Editing an antibody against a thiamine-binding protein domain

The target is a thiamine-binding protein domain-containing protein from Eubacteriales: MYGAEIKLVIGEEEDGWGWIMSRMCDDLIESVQQYVMGYYDKILGYEVERMFNEITIRMLSGREDIINDVAGIVEEQVGAKGKIYKLQIRSPLPSENKI

The starting antibody Fv, numbered sequentially along each chain: VH: QVHLVQSGAEVKEPGSSVTVSCKASGGFSKYDIVSWVRQAPGQGLEWMGGILLINGATTSAQRFQGRVTFTADESTTTVYMDLSSLRSDDTAVYYCARSGEREIFILGLIVAIGFDSWGQGTLVTVSS VL: EIVMTQSPATLSLSSGERATLSCRASRSVGKSLAWYQQKPGQAPRLLIYDASKRVTGFSARFAGSGSGTEFTLTISSLQSEDSAIYYCQQLTLDLPYTFGQGTKVEIK

The two are predicted to dock like this:
Amino acid sequence: MYGAEIKLVIGEEEDGWGWIMSRMCDDLIESVQQYVMGYYDKILGYEVERMFNEITIRMLSGREDIINDVAGIVEEQVGAKGKIYKLQIRSPLPSENKI
Amino acid sequence: QVHLVQSGAEVKEPGSSVTVSCKASGGFSKYDIVSWVRQAPGQGLEWMGGILLINGATTSAQRFQGRVTFTADESTTTVYMDLSSLRSDDTAVYYCARSGEREIFILGLIVAIGFDSWGQGTLVTVSS
Amino acid sequence: EIVMTQSPATLSLSSGERATLSCRASRSVGKSLAWYQQKPGQAPRLLIYDASKRVTGFSARFAGSGSGTEFTLTISSLQSEDSAIYYCQQLTLDLPYTFGQGTKVEIK
Repeated sequence: MYGAEIKLVIGEEEDGWGWIMSRMCDDLIESVQQYVMGYYDKILGYEVERMFNEITIRMLSGREDIINDVAGIVEEQVGAKGKIYKLQIRSPLPSENKI
Repeated sequence: QVHLVQSGAEVKEPGSSVTVSCKASGGFSKYDIVSWVRQAPGQGLEWMGGILLINGATTSAQRFQGRVTFTADESTTTVYMDLSSLRSDDTAVYYCARSGEREIFILGLIVAIGFDSWGQGTLVTVSS
Repeated sequence: EIVMTQSPATLSLSSGERATLSCRASRSVGKSLAWYQQKPGQAPRLLIYDASKRVTGFSARFAGSGSGTEFTLTISSLQSEDSAIYYCQQLTLDLPYTFGQGTKVEIK
């Protein structure tokens, strides 16, 4: 079981006053969602948070290649428009109680 | 750095109605939840209700039911609050606020997690 | 509807002291709890969401904790710019969303 948490900011500062920035956030989220829809039966968890111009994507899958593909889509869509400041991919660890 | 811009202050007679507008300069996302919160002078915050922009669904707090209406104009990216049958105790600053949100895609669920953007507030004074 | 009760109503402390603000919900809200800071003449600012997640731009001196019905906002070393009214808010699907009545923090 693989998990990913991707945190990104669109723009260099909080300037959600540009109508382009709101559309860029929506376009990014929808592009990732289109990919995820194609692999619905392989994805165990998918959440997107949006606060200001910050986006957090959290994902769980038994397939690391799907996780990596989502990360690639995010990198492509962000491009020069923003910054990915956290990209964490975790393999499952042995634990006594995993929730 | 200015996110939501509201219409200007208003002075109203008892029994009349007021419309407060709220415009996002960057536009609203179709997934935004826009809430209205009021604050009487020297008092706390009171959620009045809101609108989910993707489908136009509205909810109002029970105490405002029948007096408040929330609408959105997609063409101008503006949200409106209409409050009718004004009384002196409706004197307050009225805020629009956009919620930060979490979409739990597998459940088809969008939840508000905190009001991350607020308008500057609109003072509505109801005088006798 | 879920009633949010804050205590104390006013907290007067010296600069550098630790402020502890309490918020209690009449029913469990899980972690669906936000804190706001409001200075005179200004709109509220979101400070904490999900009970403990601090918004970028607020000092690490601010910390939120709790779940269920009991929540705490702590300011570890009170500074003059922290003088404000603080509100908690529950954001469960059990509408309406409700705020506490506020705690005013004053610096002597």

Every structure and every effect on binding described here is a computer prediction, not a measurement.

1. What does heavy-chain E103L do? The glutamate, in CDR-H3, pairs its backbone with that of target strand residue V48. The edit outperforms the starting design in silico by a wide margin and is kept. Leucine preserves the pairing and rests its side chain against V48, while CDR-H1 gains backbone hydrogen bonds to target S22 and D26. A nonpolar side chain probably suits the valine better than a charge that is costly to bury.

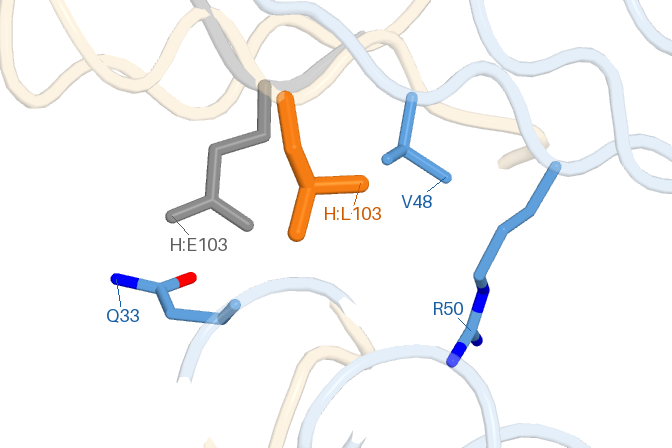
Heavy-chain E103L near target Q33, V48 and R50, with the old side chain gray, the new one orange and target residues blue. Throughout, dashed lines are the polar contacts of just the one model drawn; the text follows the consensus of the predictions, so the two can differ.

2. How does heavy-chain I106L fare? This CDR-H3 isoleucine only grazes target L44, G45 and Y46. The edit is predicted to be neutral and is dropped. Leucine sits closer against L44 and G45, but rearranging the same hydrocarbon apparently adds little.

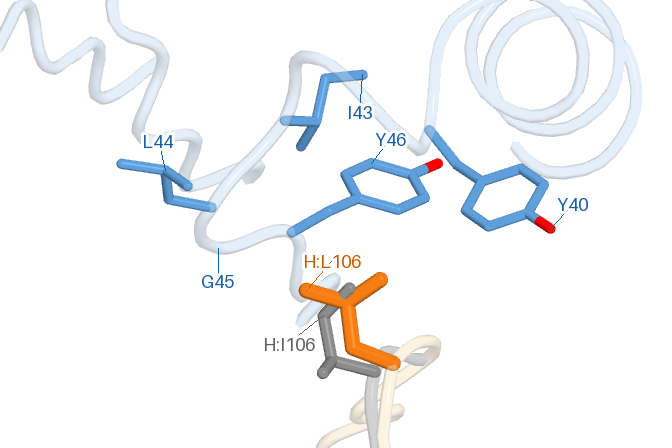
Heavy-chain I106L with target Y40, I43, L44, G45 and Y46.

3. What happens with heavy-chain E101Y and F105L together? In CDR-H3, E101 pairs with the backbone of target R50, and F105 lies against target Q33, Y46 and V48. The pair comes out ahead in the prediction, and both edits stay. Tyrosine retains the pairing and leans on R50, which also gains a salt bridge to heavy-chain D116. Leucine touches target Q33, M37 and Y46 and hydrogen-bonds to Y46 backbone to backbone. A closer fit along the strand may be the reason, though neither edit can be credited alone.

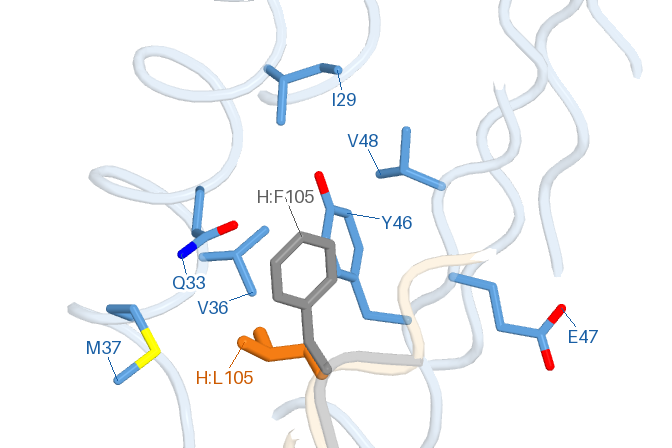
Heavy-chain F105L among target residues including Q33, M37, Y46 and V48.

4. Does heavy-chain S99A matter? The serine, in CDR-H3, has a backbone-mediated hydrogen bond with target R50. The variant ranks level with the best design so far and is set aside. Alanine makes no lasting target contact, which suggests that the bond contributes little.

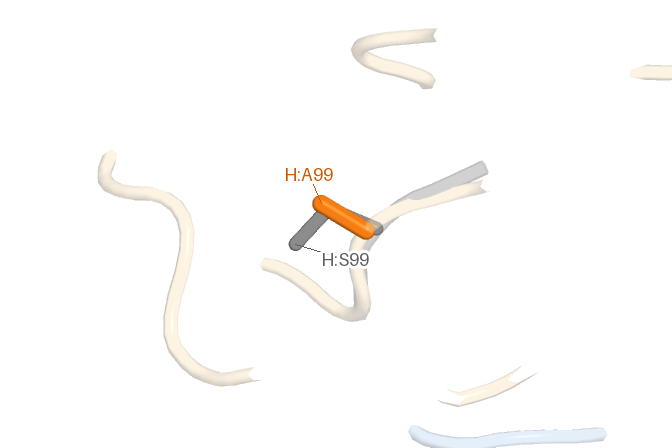
Heavy-chain S99A, with no target residue near enough to be drawn.

5. What comes of heavy-chain Y31N? This CDR-H1 tyrosine rests on target helix residue I29. The prediction is essentially unchanged, so tyrosine stays for now. Asparagine merely brushes I29, and several polar links to target D26 and R50 disappear. The ring seems dispensable, though the contacts do not explain why these losses are tolerated.

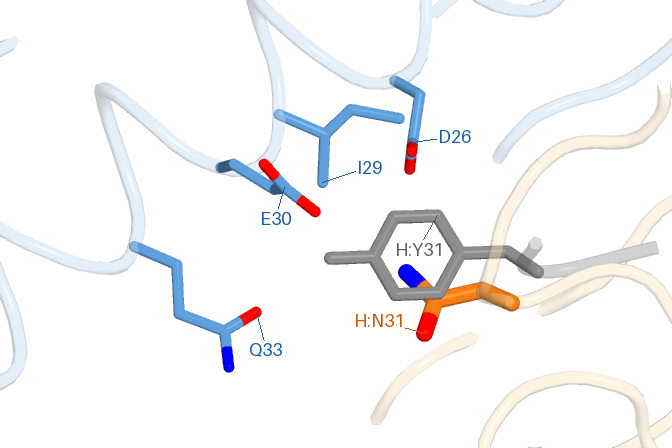
Heavy-chain Y31N with target D26, I29, E30 and Q33.

6. What is the effect of heavy-chain G114Y? The CDR-H3 glycine has only a glancing contact with target M51. The variant underperforms badly in silico and is discarded. Tyrosine does reach M51, but light-chain L46 loses its contact there, and CDR-H1 contacts rearrange. The ring probably crowds a tight spot, or the loop may need glycine's flexibility.

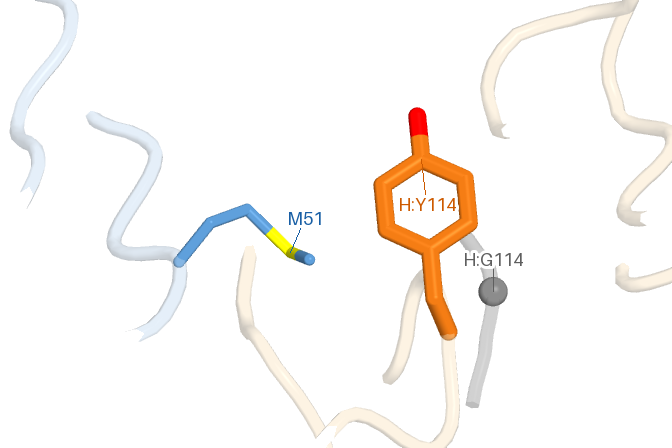
Heavy-chain G114Y beside target M51.

7. How do heavy-chain Y31N and D116E do as a pair? Y31 rests on target I29. D116, in CDR-H3, forms a salt bridge with target R50, touches target M51 and F52, and hydrogen-bonds to the F52 backbone. The combination ranks higher, and both edits are carried forward. Asparagine again only brushes I29, while glutamate keeps all of aspartate's contacts. Since Y31N alone was neutral, D116E is the likelier source of the gain, perhaps because a longer side chain reaches the same partners more comfortably.

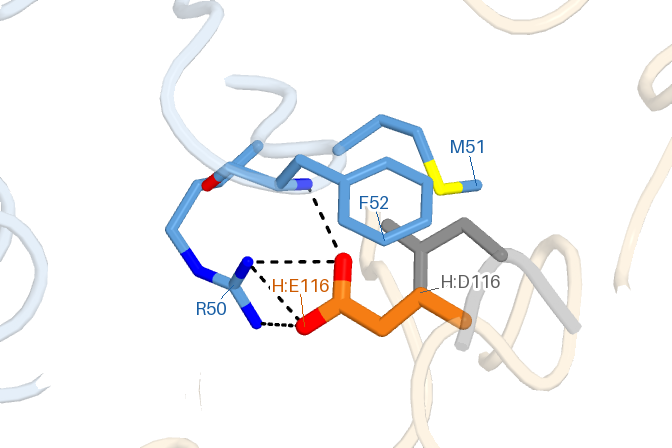
Heavy-chain D116E with target R50, M51 and F52.

8. What about heavy-chain I106Q? In the best design so far, the isoleucine lies against target L44. The edit is predicted to be beneficial and is adopted. Glutamine covers target L44 and G45 and hydrogen-bonds to the backbones of target I43 and Y46. Elsewhere, heavy-chain N31 gains a hydrogen bond to target Q33. The amide probably satisfies exposed backbone groups, which neither isoleucine nor leucine can do with its side chain.

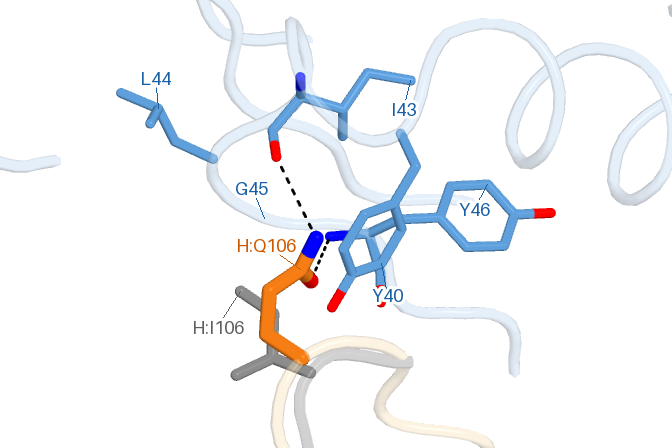
Heavy-chain I106Q with target Y40, I43, L44, G45 and Y46.

9. Where does heavy-chain L105M land? The leucine now nestles among target M37, Y40 and Y46 and pairs with the Y46 backbone. The variant comes out even in the prediction, and leucine is retained. Methionine keeps these contacts and extends to target V36 and I43. The cost of ordering a more flexible side chain may cancel the extra reach.

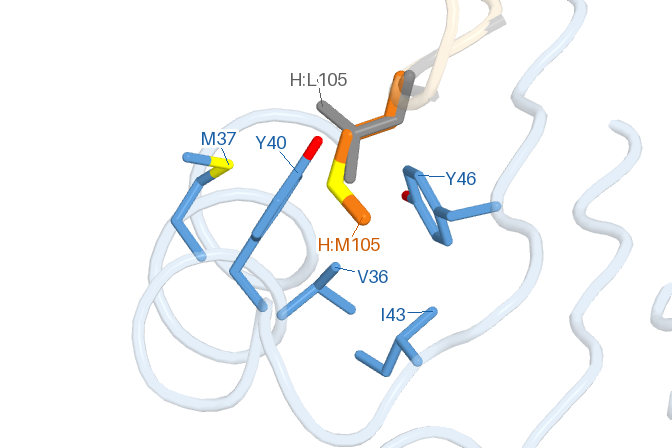
Heavy-chain L105M with target V36, M37, Y40, I43 and Y46.

10. What follows from heavy-chain R102Y with E116I? R102, in CDR-H3, forms a salt bridge with target E49. E116 forms one with target R50, and both touches and hydrogen-bonds to target F52. Together the edits are predicted to be deleterious, and neither is kept. Tyrosine lies along target E47 and E49 and hydrogen-bonds to E47, while isoleucine makes only nonpolar contact with target M51 and F52. Losing the salt bridges likely outweighs the new packing, but the blame cannot be divided.

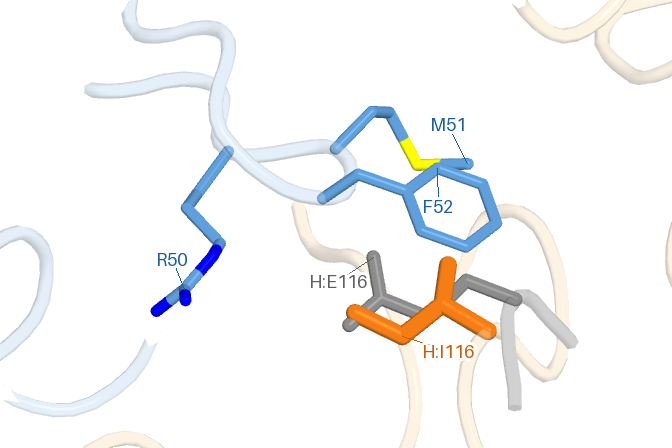
Heavy-chain E116I with target R50, M51 and F52.

11. How does the design respond to heavy-chain G26D and L103F? G26, in CDR-H1, hydrogen-bonds through its backbone to target R23. L103 sits against target Y46 and V48 and pairs with the V48 backbone. The variant ranks about the same and is not taken up. Aspartate trades the R23 bond for contact with target W19, and phenylalanine keeps leucine's contacts while adding target Q33. There appears to be room for a ring at 103, although the two effects could be offsetting each other.

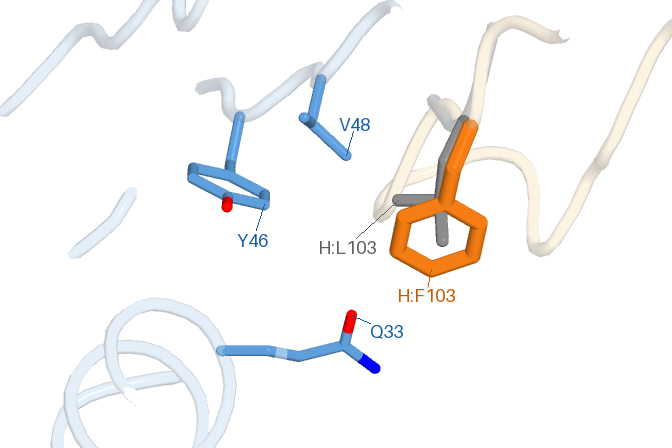
Heavy-chain L103F with target Q33, Y46 and V48.

12. What do heavy-chain Q106N and E116D bring? Q106 covers target L44 and G45 and bonds to the backbones of target I43 and Y46, while E116 engages target R50 and F52. The pair comes out behind in the prediction and is dropped. Asparagine holds only the Y46 bond. Aspartate keeps F52 and touches target M51 but loses the R50 salt bridge. Each side chain is a carbon shorter, so reduced reach at either site is a plausible cause.

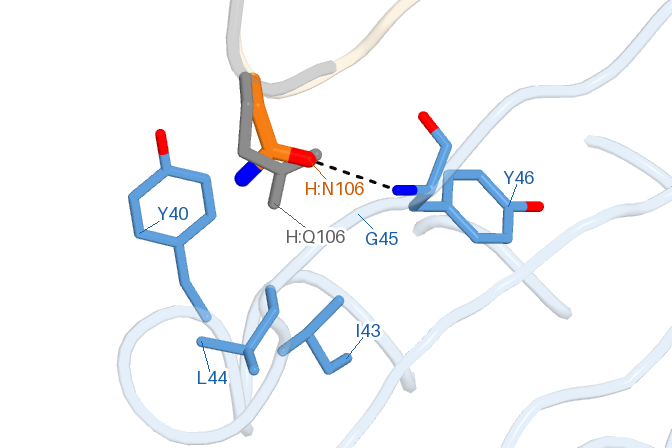
Heavy-chain Q106N with target Y40, I43, L44, G45 and Y46.

13. What results from heavy-chain G100R and L103T? G100, in CDR-H3, lightly brushes target R50 and M51, and L103 lies against target Y46 and V48. This variant ranks far lower and is rejected. Arginine contacts M51 and forms a salt bridge with target E54, threonine retains only the backbone pairing with V48, and the antibody shifts on the target. Bulk at 100, lost nonpolar contact at 103, or both could be responsible.

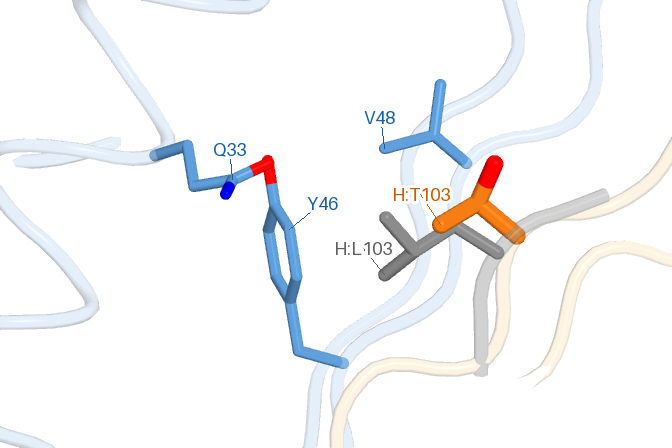
Heavy-chain L103T with target Q33, Y46 and V48.

14. What does heavy-chain S29A change? This CDR-H1 serine touches target D26. The edit is neutral in silico and is left out. Alanine makes the same contact, so the hydroxyl seems unnecessary here.

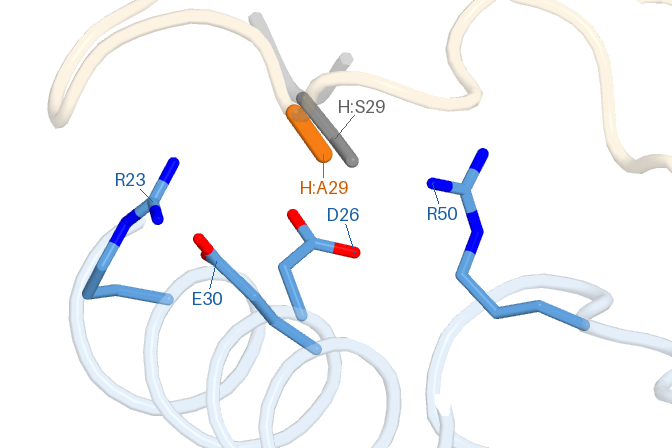
Heavy-chain S29A with target R23, D26, E30 and R50.

15. And heavy-chain E116D by itself? The glutamate forms a salt bridge with target R50, touches target F52 and bonds to its backbone. The variant underperforms the best design so far in silico, so glutamate stays. Aspartate holds F52 and touches target M51, but the R50 bridge goes, as does the one between heavy-chain R98 and target D26. Aspartate did reach R50 in an earlier design, so glutamate probably just makes that link easier to maintain. This edit could also account for the loss in trial 12, leaving the effect of Q106N uncertain.

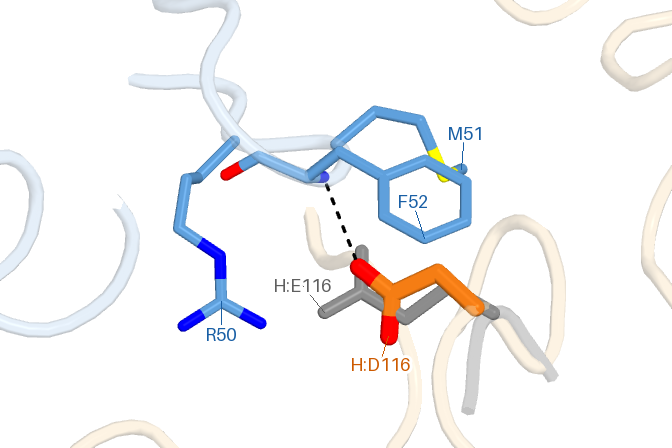
Heavy-chain E116D with target R50, M51 and F52.

The best design overall is that of trial 8, which carries heavy-chain Y31N, E101Y, E103L, F105L, I106Q and D116E. It ranks far higher than the starting design, and its interface is predicted with confidence.

Its sequence: VH: QVHLVQSGAEVKEPGSSVTVSCKASGGFSKNDIVSWVRQAPGQGLEWMGGILLINGATTSAQRFQGRVTFTADESTTTVYMDLSSLRSDDTAVYYCARSGYRLILQLGLIVAIGFESWGQGTLVTVSS VL: EIVMTQSPATLSLSSGERATLSCRASRSVGKSLAWYQQKPGQAPRLLIYDASKRVTGFSARFAGSGSGTEFTLTISSLQSEDSAIYYCQQLTLDLPYTFGQGTKVEIK

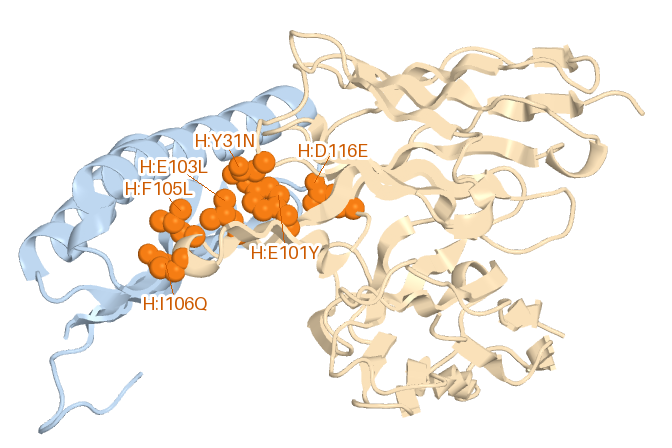
The final complex, with the target pale blue, the antibody pale orange and side chains that differ from the start as orange spheres.

What does this target want from a binder? The predictions favor a CDR-H3 that runs along the target strand, with heavy-chain 101, 103 and 105 pairing with the backbones of target R50, V48 and Y46. The clearest side-chain preferences are leucine over glutamate at heavy-chain 103, glutamine at 106 to bond with the target backbone, and glutamate at 116 to span target R50 and F52. Leucine or methionine suits 105, beside target M37 and Y40. Tyrosine at 101 and arginine at 102, which pairs with target E49, belong to the best design but were never tested singly. The light chain helps cover target M51 and F52, while heavy-chain 29, 31 and 99 tolerate the substitutions tried.

The predictions argue against a bulky ring at heavy-chain 114 and a shorter acid at 116. They also disfavor removing the charges at 102 and 116 together, and combining arginine at 100 with threonine at 103. Extra contact alone, as with methionine at 105, need not improve predicted binding.